The target is a DUF1799 domain-containing protein from Enterobacterales.

Target sequence: MLGDIADDVEVWPDVWGSFLVFQAMSTQWRTGACGATGLDYNVLAQVMDLIDVKDRTTVFNDIGVMEREALIIMHSENS

Starting minibinder sequence: QKFHRVPYDLDGLSEKSRIKVKKLYKKFVKLIKNGSSFSSLEKAFNEIRSIYKENGKSFPEQLRQIFALLVLQYERKLEKKAKQ

Backbone model:
Amino acid sequence: MLGDIADDVEVWPDVWGSFLVFQAMSTQWRTGACGATGLDYNVLAQVMDLIDVKDRTTVFNDIGVMEREALIIMHSENS
Amino acid sequence: QKFHRVPYDLDGLSEKSRIKVKKLYKKFVKLIKNGSSFSSLEKAFNEIRSIYKENGKSFPEQLRQIFALLVLQYERKLEKKAKQ
């Protein structure tokens, strides 16, 4: 029924590790008076180790991109 | 190279709204594939967000993560194009 209409998202091989790390960071949002302010990067290296990412620099930069977009979305819901 | 697939669920939307979101998602993927402008991508995303707002629903965390991923893939596409 509802699953019949659902679809899936194609995740490219070169961003898969970054997406897994981003999902694992889902509970690590710092918050301020006006909502989320950014991810807690203190735990990022541990998450990368757990997921066994191979290119930590690329994943770090990719997390920044996804963090920016997620913040835009979260803040737009407050308006 | 192997592409991964992550399912998403449009639970809580009317059938009409689910069809709209699915069409907009397909449009979004096509815009990325064609290397379209970011403003075109942003417009398609804002239409999806408006559907949730009209239904009195917050935008789901899963879809937020997926949209962030899609923007990353768009930027990766542009990086590859710039290297040619």
């Amino acid at each position: 029924m509802l699953g019949d209409i659902a679809d899936d998202v194609e995740v490219w091989p070169d961003v898969w590790g970054s997406f897994l790390v981003f999902q694992a960071m889902s509970t690590q949002w710092r918050t301020g008076a006006c909502g989320a302010t950014g991810l807690d990067y203190n735990v990022l290296a541990q998450v990368m180790d757990l997921i066994d990412v191979k290119d930590r620099t690329t994943v770090f930069n990719d997390i920044g991109v996804m963090e920016r977009e997620a913040l835009i979305i979260m803040h737009s819901e407050n308006s | 190279q192997k592409f991964h697939r992550v399912p998403y669920d449009l639970d809580g939307l009317s059938e009409k709204s689910r069809i709209k979101v699915k069409k907009l998602y397909k449009k979004f993927v096509k815009l990325i594939k064609n290397g379209s402008s970011f403003s075109s991508l942003e417009k398609a995303f804002n239409e999806i967000r408006s559907i949730y707002k009209e239904n009195g629903k917050s935008f789901p965390e899963q879809l937020r993560q997926i949209f962030a991923l899609l923007v990353l893939q768009y930027e990766r596409k542009l990086e590859k194009k710039a290297k040619q």

All structures and outcomes here are computed predictions, and none has been measured in an experiment.

What happens when Q1L and R5Y alter the binder's N-terminus and its adjoining strand? The result is inferior by the score, so the starting design remains the current lead. Q1 rests against target P13, while R5 forms a salt bridge with target D8. Leucine and tyrosine only graze the target, and binder H4 loses its backbone hydrogen bond to target V11. Giving up a positive charge beside this acidic strand may be costly, though the edits are not tested separately.

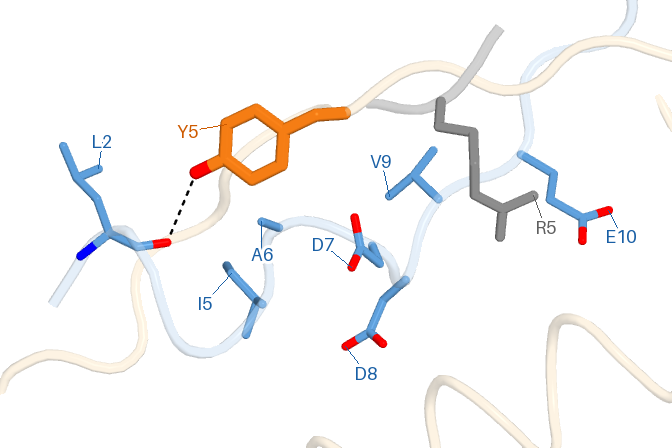
R5Y is shown near target D7, D8 and E10, with the old side chain gray, the new one orange and target residues blue. Here and below, any dashes link polar atoms that lie close in one sampled model; the discussion ignores those that don't recur across predictions.

How does the binder respond to F3V in the strand and F67W in its third helix? This pair is superior by the score and becomes the current lead. Valine keeps the contact with target E10 but gives up phenylalanine's reach to W12 and P13. Binder F67 only skims target E69 and I73, whereas tryptophan lies against both and donates a hydrogen bond to E69. The larger ring plausibly fills spare room, although valine's liking for strands could also contribute.

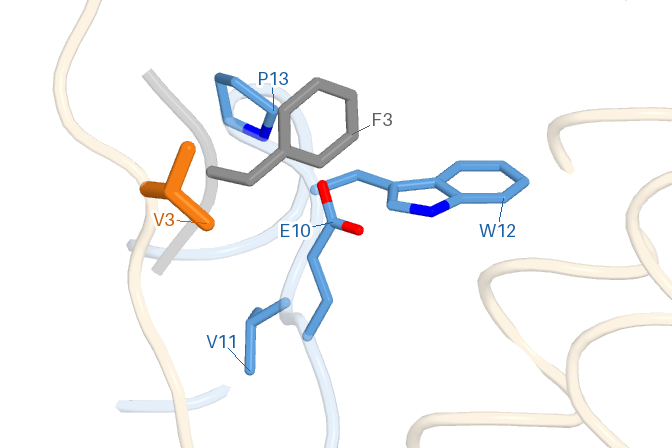
F3V is shown beside target E10, V11, W12 and P13.

What do P7K and Y8L do farther along the strand? The score rates them superior, and both are carried forward. Leucine settles against target I5, where tyrosine lay along D7, D8 and V9, and lysine makes little contact as yet. The strand pairing slips by two residues: binder K2 now bonds to the backbone of target V11, and binder H4 moves to V9. Removing proline frees a backbone NH and may ease strand formation, but neither edit can take sole credit.

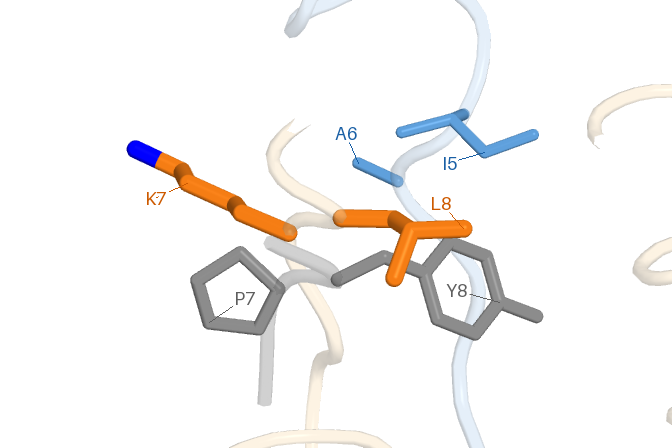
Y8L and P7K are shown near target I5 and A6, with the old binder laid onto the new pose.

What if W67F returns that helix position to phenylalanine? By the score the design is inferior, and tryptophan stays. In the current lead, W67 presses against target I73, which the smaller ring hardly reaches. The pose also shifts, and the strand returns to its earlier pairing. Since this edit comes alone, it supports a preference for the larger ring here.

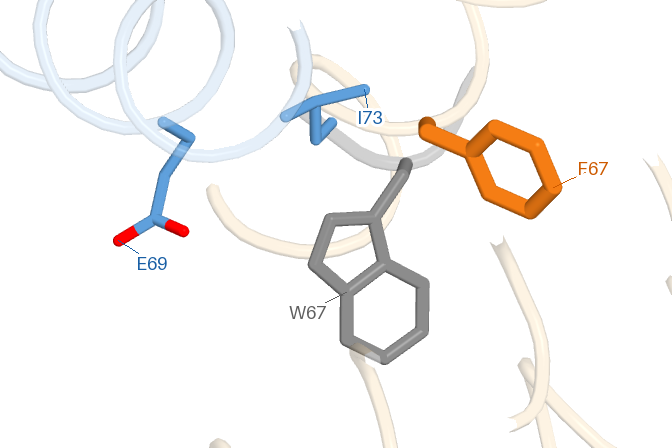
W67F is shown beside target E69 and I73.

Does L69M, an exchange of hydrophobic residues in the third helix, make a difference? It proves superior by the score and joins the current lead. Both side chains touch target V11 and F19, so their partners alone do not explain the gain. Elsewhere, binder H4, L10 and R49 gain contact with target W16, I5 and I73, respectively. Flexible, unbranched methionine may let the surrounding surfaces settle together.

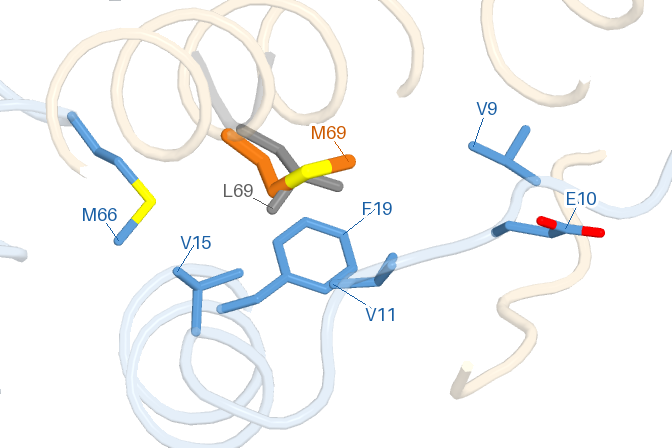
L69M is shown among target V11, V15, F19 and M66.

What comes of K53L in the second helix together with Q73I in the third? The design is far inferior by the score, and both edits are dropped. Binder K53 and Q73 hydrogen-bond to the target backbone at S79 and W12, respectively, which neither replacement side chain can do. Leucine merely brushes target E77, while isoleucine still contacts W12 and V15. Hydrophobic contact seems a poor substitute where the target offers backbone polar groups.

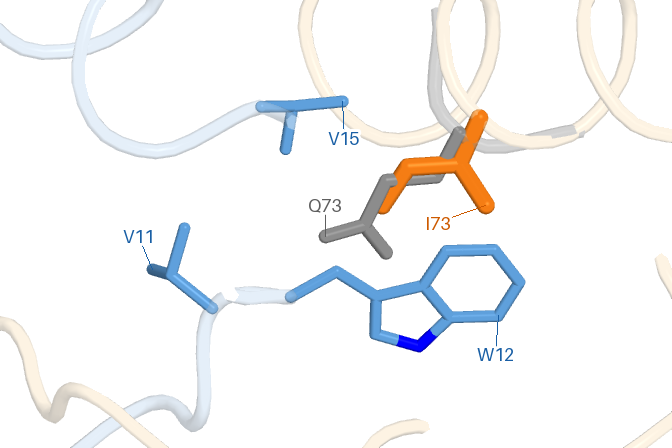
Q73I is shown beside target V11, W12 and V15.

How do M69V and L72N fare on the same face of the third helix? They are far inferior by the score, leaving the current lead unchanged. Valine keeps methionine's partners and adds target V15 and M66. Binder L72 sits among target V15, D62, V65 and M66; asparagine hydrogen-bonds to D62 but loses V15 and M66, and the pose shifts. A polar group may suit this largely hydrophobic patch poorly, and valine is also unfavorable in helices.

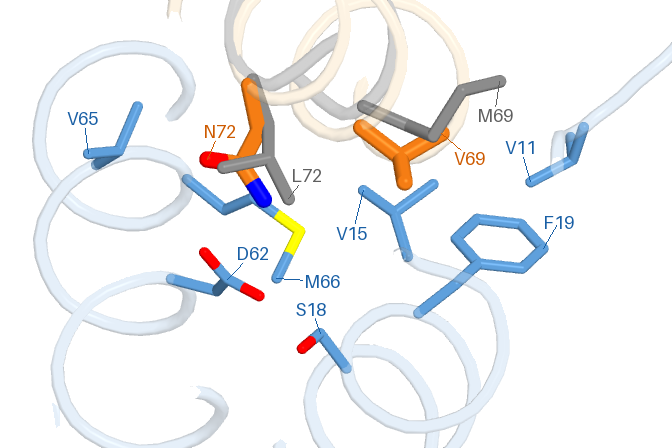
M69V and L72N are shown among target V11, V15, F19, D62, V65 and M66.

And if F45Y in the second helix accompanies L72A? The score judges this pair far inferior, and it is set aside. Tyrosine meets target I73 just as phenylalanine does. Alanine stays near target D62, V65 and M66 but no longer reaches V15, and binder Q73 loses its hydrogen bond to the W12 backbone. An underfilled patch is a likely cause, though the added hydroxyl at position 45 cannot be excluded.

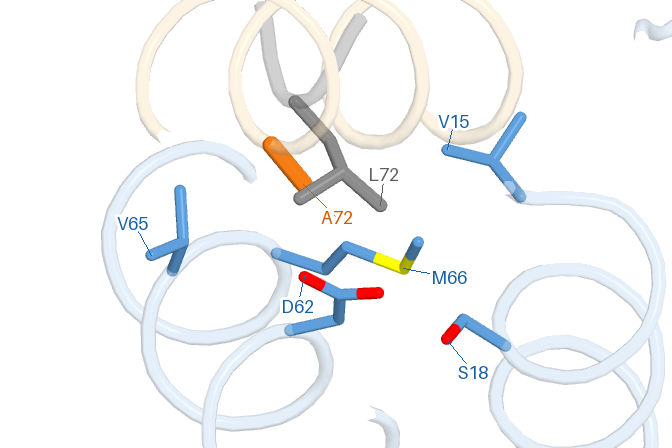
L72A is shown near target V15, D62, V65 and M66.

Does moving a methyl branch matter, as L8I does in the strand? The score is about the same, so the current lead keeps leucine. Either residue pairs with the backbone of target I5 and nestles against that residue. This position appears to accept both aliphatic shapes.

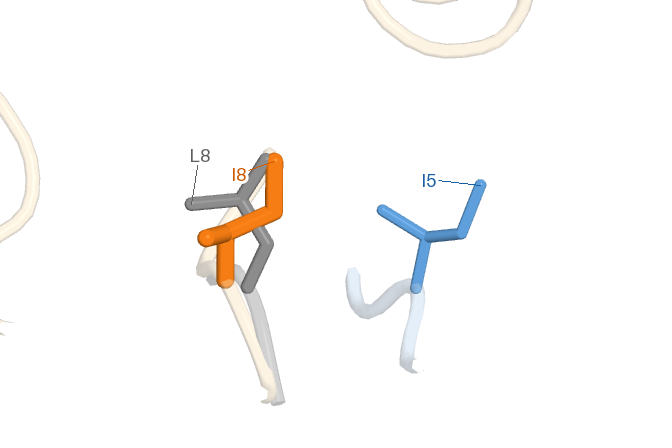
L8I is shown beside target I5.

What about K2R in the strand with Y25H in the first helix? The pair comes out roughly level with the current lead and is not adopted. Arginine preserves lysine's backbone bond to target V11 and its contact with W16. Histidine, like tyrosine, touches target I5 and D7, and it adds a hydrogen bond to D7. That bond brings no net gain, perhaps because contacts elsewhere, including binder H4 with target W16, disappear.

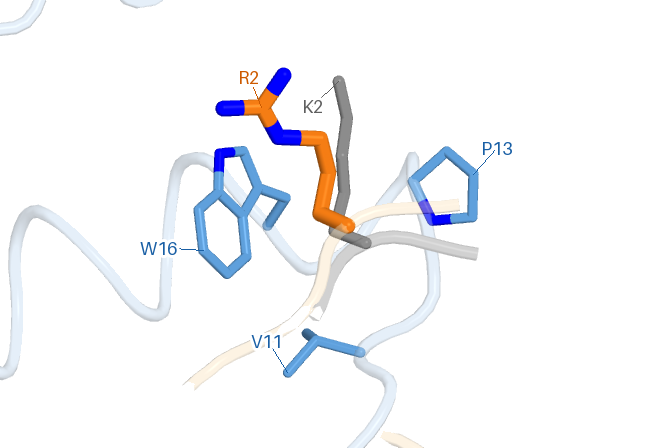
K2R is shown near target V11, P13 and W16.

What follows from R5E in the strand and A68V in the third helix? The outcome is far inferior by the score, and neither is kept. Glutamate removes the salt bridge to target D8 and puts negative charge beside an already acidic stretch. Binder A68 fits against target F22 and M66, and valine extends this to E69 and A70. Charge repulsion, crowding or both could be responsible; touching more residues need not mean fitting better.

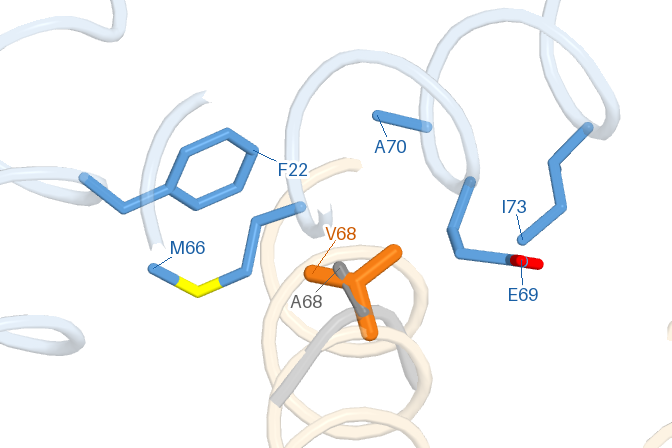
A68V is shown among target F22, M66, E69 and A70.

Does the binder's very first residue matter, as tested by Q1I? Isoleucine is inferior by the score, so glutamine remains. Both lie against target E10 and W12, but only glutamine hydrogen-bonds to the W12 backbone. Losing that bond is a reasonable explanation, and it suggests that even a terminal residue can contribute.

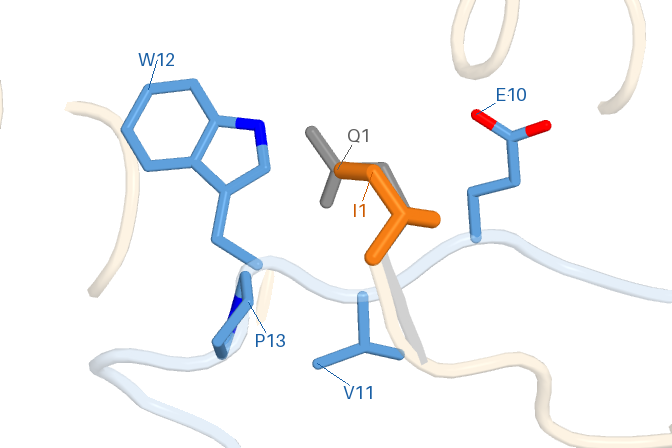
Q1I is shown beside target E10, V11, W12 and P13.

How do F45L and Q65G, in the second and third helices, compare with the current lead? They are inferior by the score and go no further. Leucine scarcely reaches target I73, which phenylalanine covers, and glycine all but gives up glutamine's contacts with target F22 and Q23. Both edits thin the interface, and glycine may also loosen the helix.

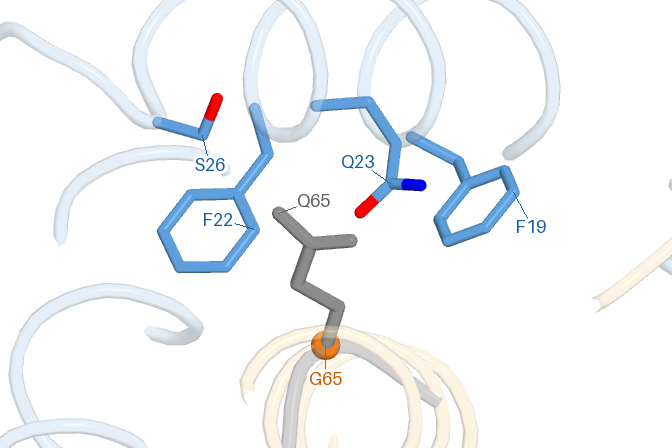
Q65G is shown near target F19, F22, Q23 and S26.

What does a negative charge do at that third-helix position, through Q65E? The score is essentially unchanged, and the current lead retains glutamine. Glutamate has nearly the same shape, stays against target F22 and accepts a hydrogen bond from target Q23. The charge is presumably tolerated because these neighbors are neutral.

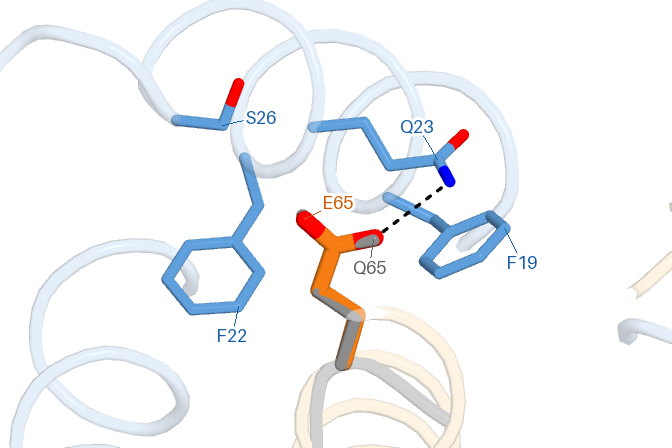
Q65E is shown near target F19, F22, Q23 and S26.

What is the effect of H4N in the strand combined with L72F? By the score this design is far inferior, and it is discarded. Binder H4 pairs with the backbone of target V9, touches W16 and F19, and hydrogen-bonds to Q23. Asparagine loses all of this, and the strand pairing rearranges. Phenylalanine keeps leucine's partners, target V15, D62, V65 and M66, so the visible damage centers on the strand, although the ring may also be too bulky.

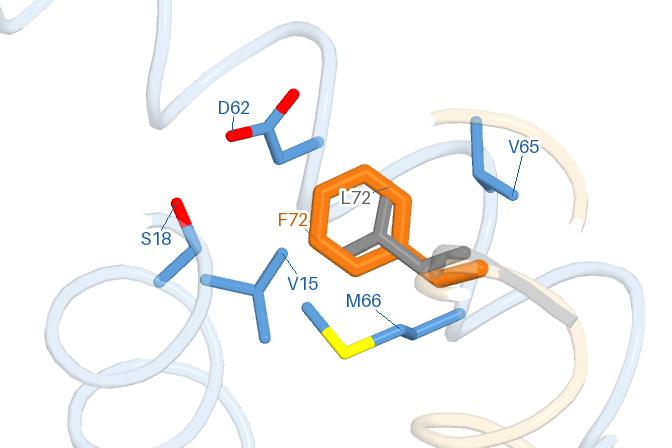
L72F is shown among target V15, D62, V65 and M66.

Where do Q65L and V71H, both in the third helix, take the design? The score marks it inferior, and the current lead stands. Leucine keeps target F22 but trades Q23 for S26, while histidine contacts target E69 as valine does. The pose shifts, and the strand slides back to its earlier pairing. The local contacts do not reveal which edit causes this.

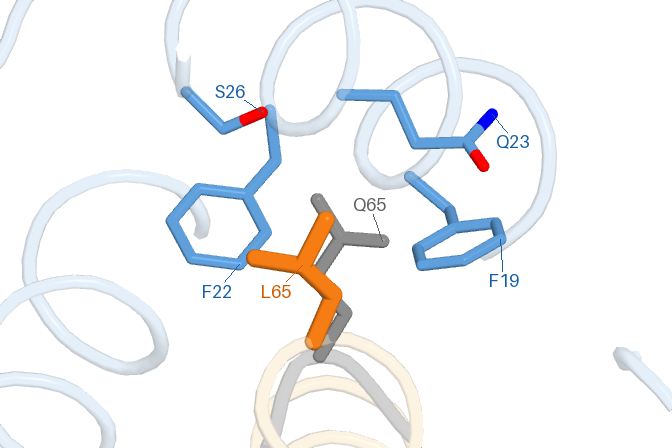
Q65L is shown near target F22, Q23 and S26.

How does V6R, in the middle of the strand, play out? It is inferior by the score, so valine is retained. Binder V6 pairs with the backbone of target D7 and rests against V9. Arginine loses both interactions, only skimming target I5 and Q23, and the salt bridge from binder R5 to target D8 also vanishes. Despite the target's acidity, this spot appears to prefer a compact hydrophobic side chain.

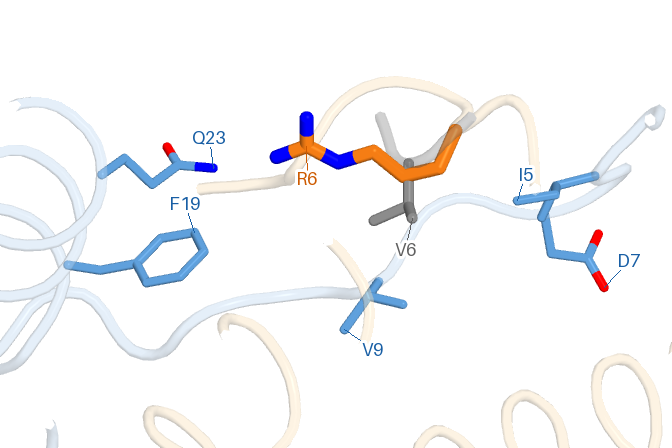
V6R is shown near target I5, D7, V9, F19 and Q23.

What happens when K53L is paired with L72I? The pair is inferior by the score and is not carried forward. Position 53 again loses its hydrogen bond to the backbone of target S79. Isoleucine keeps all of leucine's partners, though its branching may suit the helix less well. The setback is smaller than that of K53L with Q73I, which hints that binder Q73 matters considerably in that earlier round.

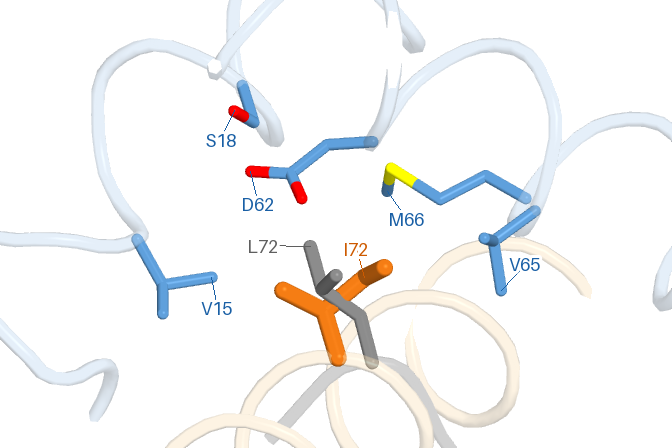
L72I is shown among target V15, D62, V65 and M66.

The best design overall carries F3V, P7K, Y8L, F67W and L69M. It is far superior to the start by the score, and its interface is predicted with confidence.

Final sequence: QKVHRVKLDLDGLSEKSRIKVKKLYKKFVKLIKNGSSFSSLEKAFNEIRSIYKENGKSFPEQLRQIWAMLVLQYERKLEKKAKQ

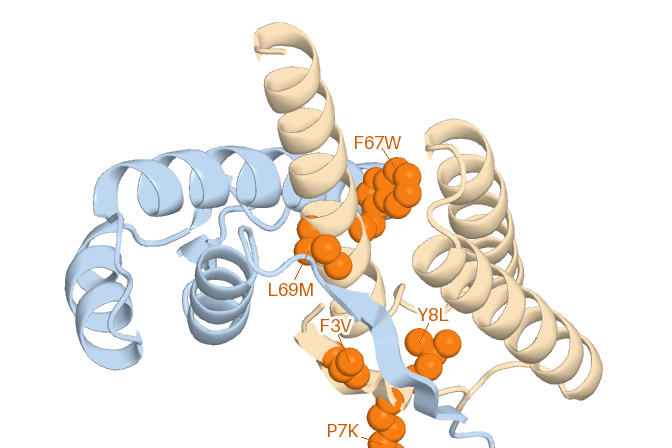
The whole final complex is shown with the target pale blue, the binder pale orange and side chains that differ from the start as orange spheres.

So what does this target want from a binder? The predictions favor a strand whose positions 2, 4, 6 and 8 pair with target V11, V9, D7 and I5. In the binder, they favor histidine at 4, a compact hydrophobic residue at 6, and leucine or isoleucine at 8. Positive charges at 5 and 7 complement target D8 and D4, and glutamine at 1 reaches the target's W12 backbone.

The binder's third helix carries much of the remaining modelled interface. Single edits favor W67 against target I73, and M69 against target V11 and F19. Paired edits, which are less conclusive, support small A68, leucine at 72, and Q73 as a hydrogen-bond partner for the target backbone, along with F45 and K53 in the second helix. Position 65 accepts glutamine or glutamate. Binder E75 bridges to target R68, R76 to D14 and D62, and K80 to D14, although no round edits these positions.

The predictions argue against adding negative charge beside the target's acidic strand, replacing side chains that bond to its backbone with hydrophobic ones, and making snug hydrophobic sites polar, hollow or crowded.